Interviewer: The starting design is a 94-residue minibinder against a catechol 2,3-dioxygenase-like lactoylglutathione lyase family enzyme from an unclassified Mycobacterium.

Target: MTTDNQQPGAAVSAPGRGLGSLAFACTVIVVADLDRSQQWYQSILGFTEVARVRIDGANVVLLEGAGTQLELIEGDGPTVSTEPRLCADPPHHLLPRGNKFLAFAVDDLTRATDQLRDKGVPIIWRDKQLAPGIRSTAIRDVEDNFIHIVQH

Starting binder: MSRELERRARRLVEELGKLVEEYAEKLRERARRYGFSDEEVNVIVRELRAWAARRLGEIRSNPEDADHNARSFVRGAREKYERLLRYVRRRAGR

A model of the two together, with the target as the first chain:
């Protein structure tokens, strides 16, 4: 049965532009240790495994959680880059252009921050007000990818 | 007392910096024994140091969580060293 456009409370968007049928598929990260990264996202952020495949000689795991999918691709070389745009930590993390970080929303940031600490996750900053009505706790995954946990 | 927490965070950073340099020296020694050139060794050691500098900066700038983050740093430094050492052994042709 087709979805009824009349459903109350559903998100309402402007009439489509561009490609018309575009949907977000996933975000992708390359990790040194597939099992370790998978376990981290599953135990810390509540993701679940969707598939394991081998693509172009690489081991890949697809996870689902927080209303999105995350694709982990295994690659085990060193990751250090001498490019200045890749060497940005707080407070300078926004100076390099390009893709930045994942952000996940929670209803209770204080509680989420306490849970992250209880799970042993390092806390880069806690409960920082980024703008009026927007607060975040910043963490890193096992690959040092920057992640915001936000509350609006 | 935020001044007290800041002083403690700085002491932790100093102590953890020494730990990182111990790992860096071990990694340098092991890579050279496997035949890595000075350039190759410097690249690998730089990765460990870059990771460490990032995390130490975060400890320094968040004194309230510094002890918690320091414990995580100790685990992370060992894991990073072990990953880089595996890379060295793999490149050396086993």
């Amino acid at each position: 049965m087709t979805t009824d456009n009349q459903q109350p409370g559903a998100a309402v968007s402007a009439p489509g532009r561009g490609l018309g049928s575009l949907a977000f598929a996933c975000t992708v990260i390359v990790v040194a240790d597939l099992d370790r990264s998978q376990q981290w996202y599953q135990s810390i952020l509540g993701f679940t495994e969707v598939a394991r495949v081998r693509i172009d000689g690489a081991n890949v795991v697809l996870l689902e959680g927080a209303g999105t999918q995350l694709e982990l691709i295994e690659g085990d070389g060193p990751t250090v880059s001498t490019e200045p745009r890749l060497c940005a930590d707080p407070p300078h993390h926004l100076l390099p252009r390009g893709n930045k970080f994942l952000a996940f929303a929670v209803d209770d940031l204080t509680r989420a921050t306490d849970q992250l600490r209880d799970k042993g996750v390092p806390i880069i900053w806690r409960d920082k007000q980024l703008a009026p009505g927007i607060r975040s706790t910043a963490i890193r995954d096992v690959e040092d990818n920057f992640i915001h946990i936000v509350q609006h | 007392m935020s001044r007290e927490l800041e002083r403690r965070a700085r002491r932790l950073v100093e102590e953890l910096g020494k730990l990182v340099e111990e790992y860096a020296e071990k990694l340098r020694e092991r890579a050279r024994r496997y035949g890595f050139s000075d350039e190759e060794v410097n690249v690998i050691v730089r990765e460990l140091r870059a990771w460490a500098a990032r995390r130490l900066g975060e400890i320094r700038s968040n004194p309230e969580d510094a002890d918690h983050n320091a414990r995580s740093f100790v685990r992370g430094a060992r894991e990073k060293y072990e990953r880089l050492l595996r890379y060295v052994r793999r490149r050396a042709g086993r």

How does it sit?

Designer: Every structure and effect on binding here is computed rather than measured. The binder's second helix runs past the target's Val80, Arg140 and Asp144. The following loop and third helix lie along the target's Arg117 to Arg126, and that helix continues to the target's Arg36, Asp76 and Pro78.

Interviewer: What does R55Y+N62E+K80I do?

Designer: It comes out far behind in the prediction, with no reliable placement. In the starting design, binder Arg55 forms a salt bridge with target Asp144, binder Asn62 hydrogen-bonds to the backbone of target Ile123, and binder Lys80 has no lasting contact. Losing either polar link could matter, but the edits can't be separated.

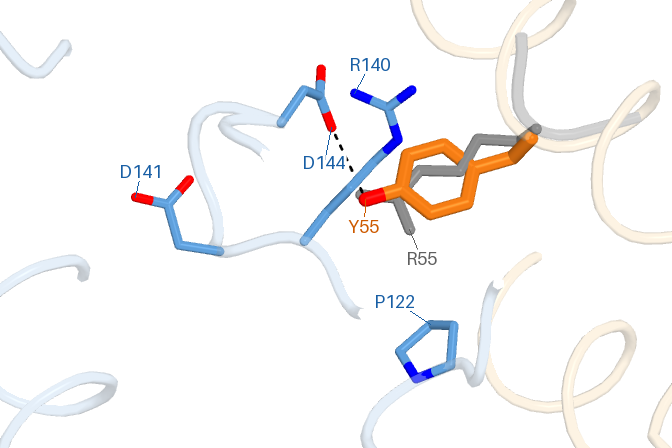
R55Y near target Arg140, Asp141 and Asp144, with the old side chain gray, the new one orange and target residues blue. Each close-up shows one of several predicted models, with close polar atoms joined by dashes; the discussion ignores those that don't recur across predictions.

Interviewer: And D65Y?

Designer: It underperforms badly in silico, and the pose becomes uncertain. The binder's loop residue Asp65 pairs with the target's Arg117 and Arg126 and rests against its Ile123. A neutral tyrosine cannot form those salt bridges, which probably anchor the loop.

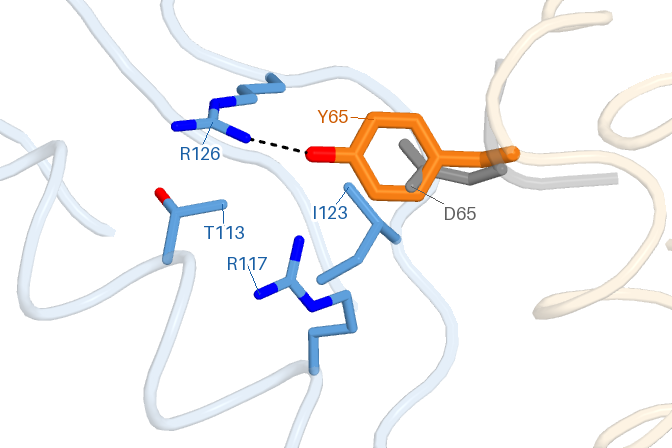
D65Y with target Arg117, Ile123 and Arg126.

Interviewer: What about H68F+R83Y+Y87T, all in the third helix?

Designer: This variant is expected to hurt, and it has no dependable pose. Binder His68 had hydrogen-bonded to the backbone of target Val121, binder Arg83 had paired with target Glu143, and binder Tyr87 had leaned on target Pro78. Phenylalanine cannot make that hydrogen bond, though no single edit can be blamed.

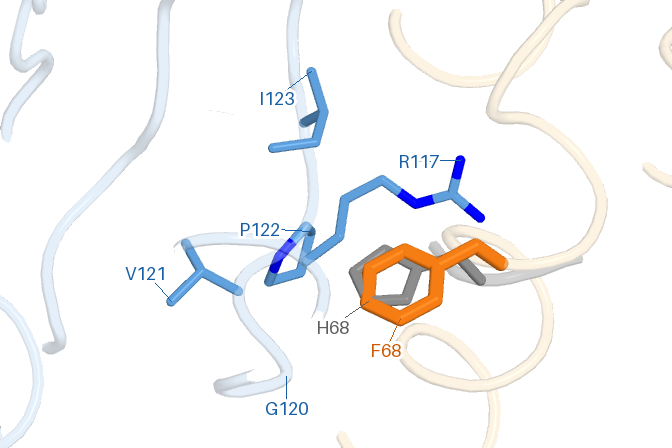
H68F with target Arg117, Gly120 and Val121.

Interviewer: How does R54E+E58R+E79F fare?

Designer: It falls far behind in the prediction, without a settled pose. The binder's Arg54 had paired with target Asp89 and Asp144, its Glu58 with target Arg140, and its Glu79 with target Arg36. Reversing two charges and removing another plausibly spoils the electrostatic match.

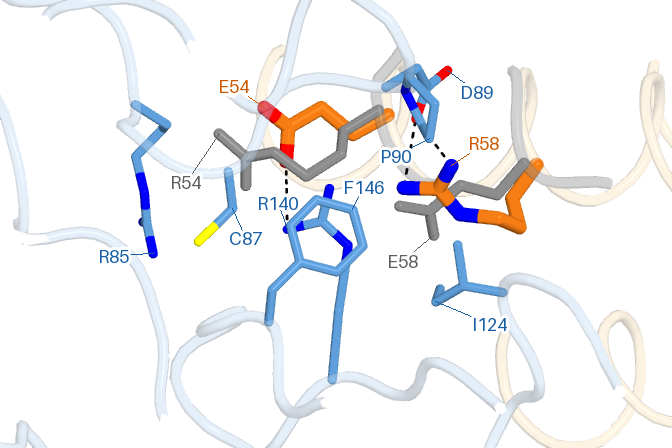
R54E and E58R with target Asp89, Ile124 and Arg140.

Interviewer: And H68Q by itself?

Designer: That is expected to hurt greatly, and the binder has no trustworthy position. Its His68 lies against target Arg117 and Gly120 while bonding to the target's Val121 backbone. Glutamine can hydrogen-bond too, so I infer that the ring's shape matters along with its polarity.

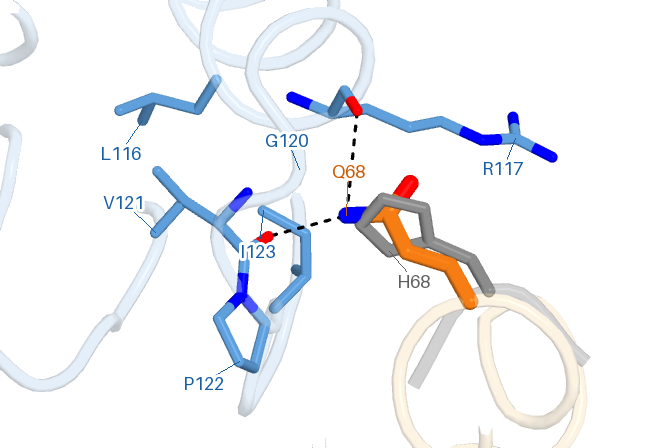
H68Q with target Arg117, Gly120, Val121 and Pro122.

Interviewer: What happens with R32K?

Designer: It comes out level in the prediction. Position 32 is in the binder's first helix, where neither side chain keeps contact with the target, and the charge is preserved. The starting design remains the parent sequence, the one each variant is built from and compared with.

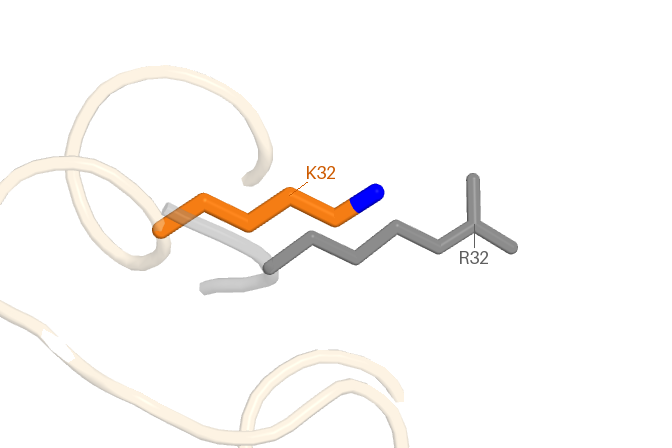
R32K, with no target residue near enough to draw.

Interviewer: And Y87F?

Designer: No real change is expected. Binder Tyr87 rests on target Pro78, and phenylalanine keeps that contact while also reaching target Val80. The hydroxyl seems dispensable, but the edit isn't kept.

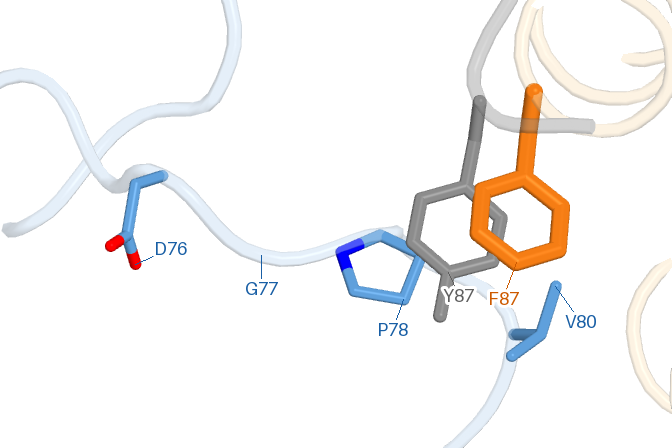
Y87F with target Pro78 and Val80.

Interviewer: What does E58D do?

Designer: It outperforms the parent sequence in silico. Like glutamate, the aspartate in the binder's second helix touches target Ile124 and pairs with target Arg140, but it no longer sits close to the negative target Asp89. Shortening it may relieve that repulsion. Binder Arg55 also gains a hydrogen bond to the backbone of target Asp141. E58D joins the parent sequence.

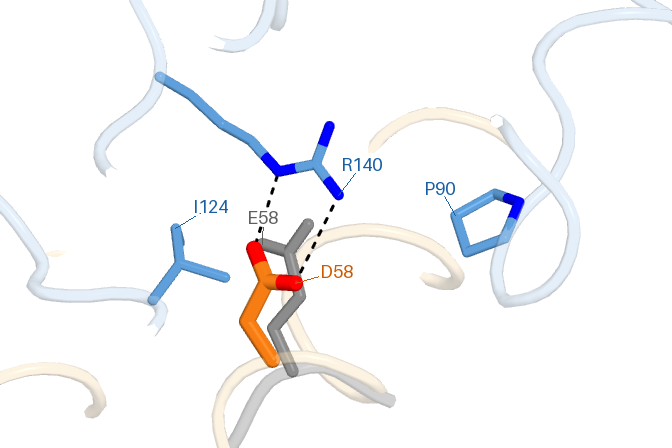
E58D with target Pro90, Ile124 and Arg140.

Interviewer: How about I44M?

Designer: It performs about the same in silico. Binder Ile44 only grazes target Pro78, and methionine settles against it. Meanwhile binder Glu47 loses its packing on that proline, and binder Glu79 its packing on target Arg36, perhaps offsetting the gain.

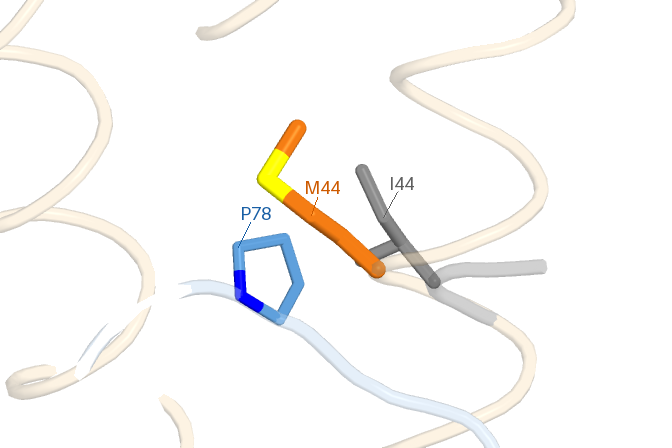
I44M beside target Pro78.

Interviewer: And R54W+H68D+R75Q?

Designer: The prediction puts it far behind, with no convincing pose. The edits replace binder Arg54, paired with target Asp144, and binder His68 and Arg75, bonded to the backbone of target Val121 and Gly120 respectively. Given H68Q, losing the histidine might be enough, but this variant doesn't isolate it.

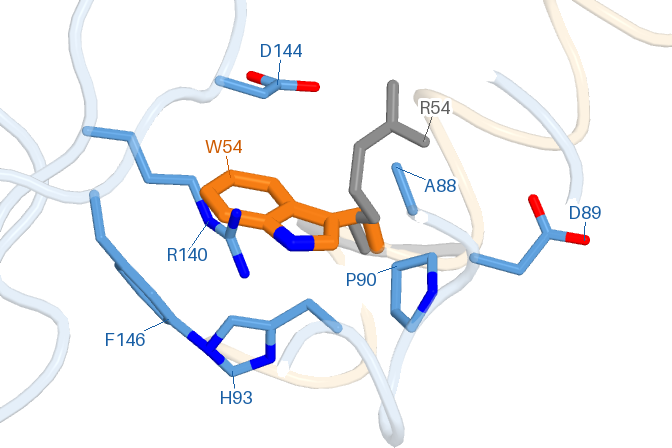
R54W near target Asp89, Arg140 and Asp144, with the variant overlaid on the earlier design's pose.

Interviewer: What about R90Y?

Designer: It is expected to make little difference. Near the binder's C-terminus, Arg90 forms a salt bridge with target Asp76, whereas tyrosine finds no stable partner. That peripheral bridge appears expendable.

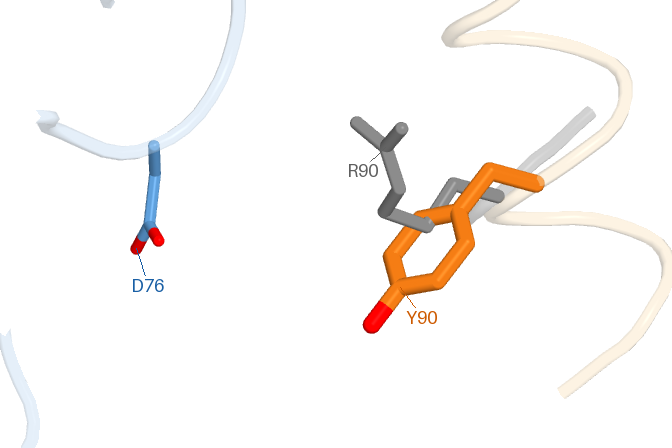
R90Y beside target Asp76.

Interviewer: And R46Y?

Designer: It underperforms in silico. Arg46, in the binder's second helix, has no persistent target contact. Tyrosine brushes target Ser81, and binder Val43 picks up target Val80. These contacts don't explain the decline.

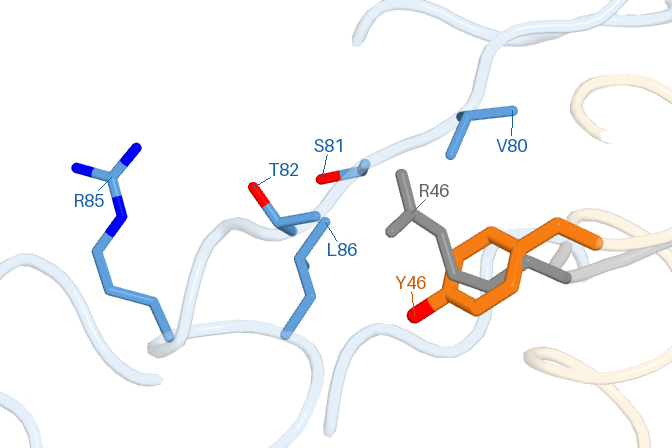
R46Y with target Val80, Ser81 and Thr82.

Interviewer: What does R83Y do alone?

Designer: It comes out ahead in the prediction. In the parent sequence, binder Arg83 lies against target Ala32, Asp33 and Arg36, putting two positive charges together. Tyrosine keeps the contact with target Ala32 and hydrogen-bonds to target Asp76 and the backbone of target Gly77. Trading repulsion for hydrogen bonds probably explains the gain, and shows how a useful edit can hide in a losing combination. R83Y is carried forward.

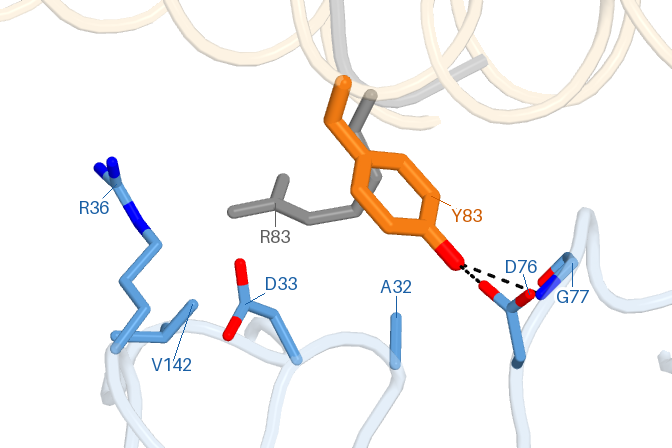
R83Y with target Ala32, Arg36, Asp76 and Gly77.

Interviewer: And N62Y?

Designer: It is expected to hurt. The binder's Asn62 here hydrogen-bonds to the backbone of target Ile123 and Ile124. Tyrosine lies against target Pro90, Ile124 and Trp125 but makes neither bond. The extra packing apparently cannot replace a short amide's fit to the backbone.

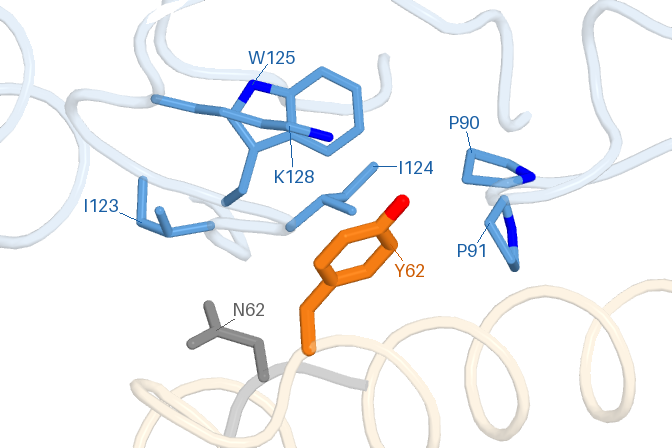
N62Y with target Pro90, Ile123, Ile124 and Trp125.

Interviewer: How does E47D+W51M+S72A do?

Designer: In silico, it outperforms the parent sequence. Binder Asp47 rests on target Pro78 and Thr79, without glutamate's bond to that threonine's backbone. Binder Met51 just skims target Asp144, as tryptophan did. Binder Ala72 stays on target Pro122 but gives up serine's bond to the target's Gly120 backbone. Elsewhere, binder Tyr83 and Leu84 gain packing on target Gly77 and Pro78, and binder Arg55 loses its like-charge contact with target Arg140. Smaller side chains may let the helices seat better, but no one edit earns the credit. All three are kept.

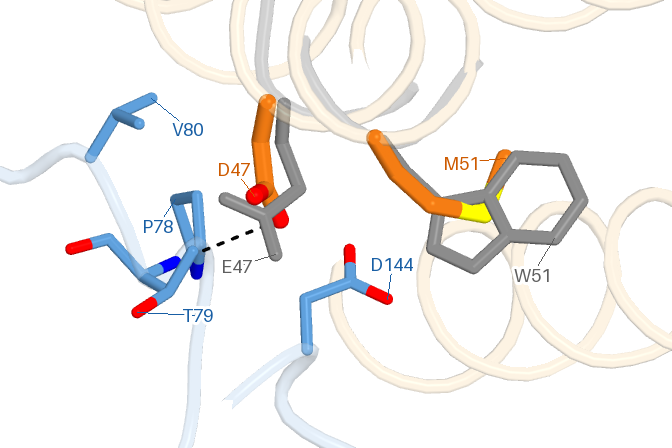
E47D and W51M with target Pro78, Thr79 and Asp144.

Interviewer: What about R46D?

Designer: The prediction has it roughly even. Binder Arg46 now grazes target Val80 and Thr82, while aspartate grazes target Ser81. Charge seems unimportant at this edge, which leaves the earlier tyrosine result unexplained.

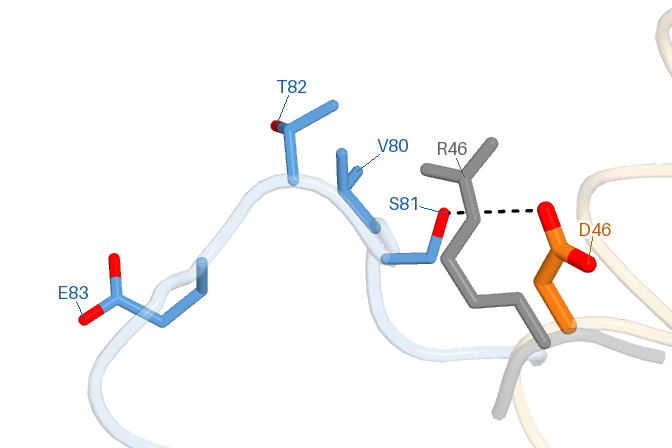
R46D with target Val80, Ser81 and Thr82.

Interviewer: And E64Y?

Designer: It is expected neither to help nor to hurt. Glu64, in the binder's loop, hardly reaches target Arg126. Tyrosine lies against that arginine, but binder Asp47 loses touch with target Thr79. The edit isn't kept.

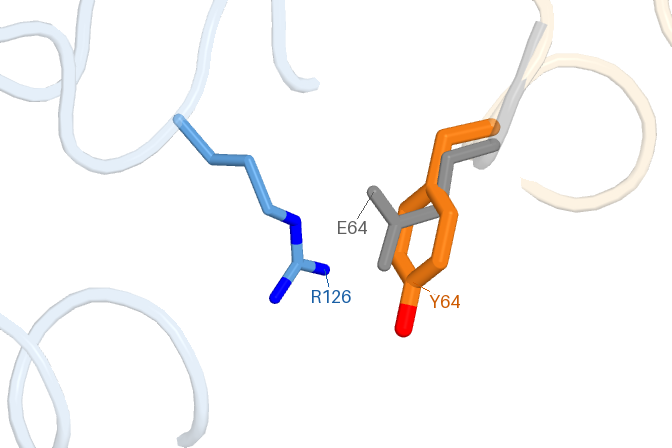
E64Y beside target Arg126.

Interviewer: What does M51N+N62Q+H68D do?

Designer: It underperforms by a wide margin in silico. Binder Asn51 gains a hydrogen bond to target Asp144. However, binder Gln62 touches target Ile124 without asparagine's bond to the target's Ile123 backbone. Binder Asp68 touches only target Arg117, losing histidine's bond to target Val121, and binder Asp65 loses its salt bridge with that arginine. The edits are confounded, but the losses fit the earlier results at binder positions 62 and 68.

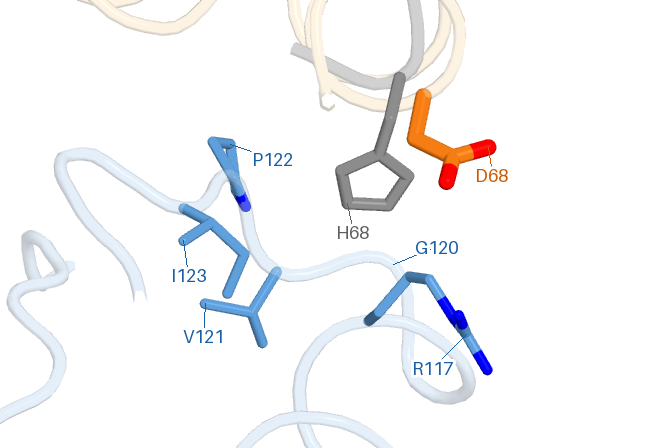
H68D with target Arg117, Gly120 and Val121.

Interviewer: Which design is best overall?

Designer: The one carrying E47D+W51M+E58D+S72A+R83Y. It comes out far ahead of the start in the prediction, with a confidently modelled interface.

Final binder: MSRELERRARRLVEELGKLVEEYAEKLRERARRYGFSDEEVNVIVRDLRAMAARRLGDIRSNPEDADHNARAFVRGAREKYEYLLRYVRRRAGR

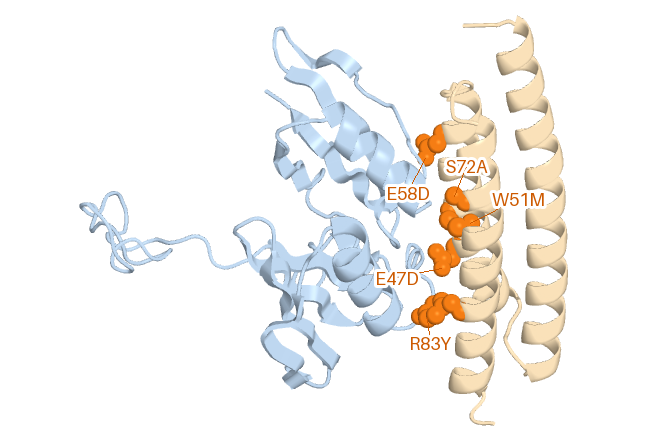
The whole final complex, with the target pale blue, the binder pale orange and side chains that differ from the start as orange spheres.

Interviewer: So what does this target want from a binder?

Designer: The predictions favor a precise polar fit along the target's Arg117 to Arg126. That means binder Asn62 and His68 bonding to the backbone of target Ile123 and Val121, and binder Asp65 pairing with both arginines. Single replacements at each of these positions are predicted to weaken binding. Binder Asn69 and Arg75 add backbone bonds, though neither is tested alone.

Around them, the predictions favor a short acid at binder 58 for target Arg140, and tyrosine at binder 83 for target Asp76 and Gly77. The best design also keeps its Arg54 and Arg55 facing target Asp144, and its Glu79 facing target Arg36. Smaller residues at binder 47, 51 and 72 are favored as a set, and either tyrosine or phenylalanine suits binder 87, on target Pro78.

Binder positions 32, 44, 64 and 90 tolerate the edits tried. The predictions argue against tyrosine at binder 46, against like charges close together across the interface, and against trading the central hydrogen bonds and salt bridges for bulk.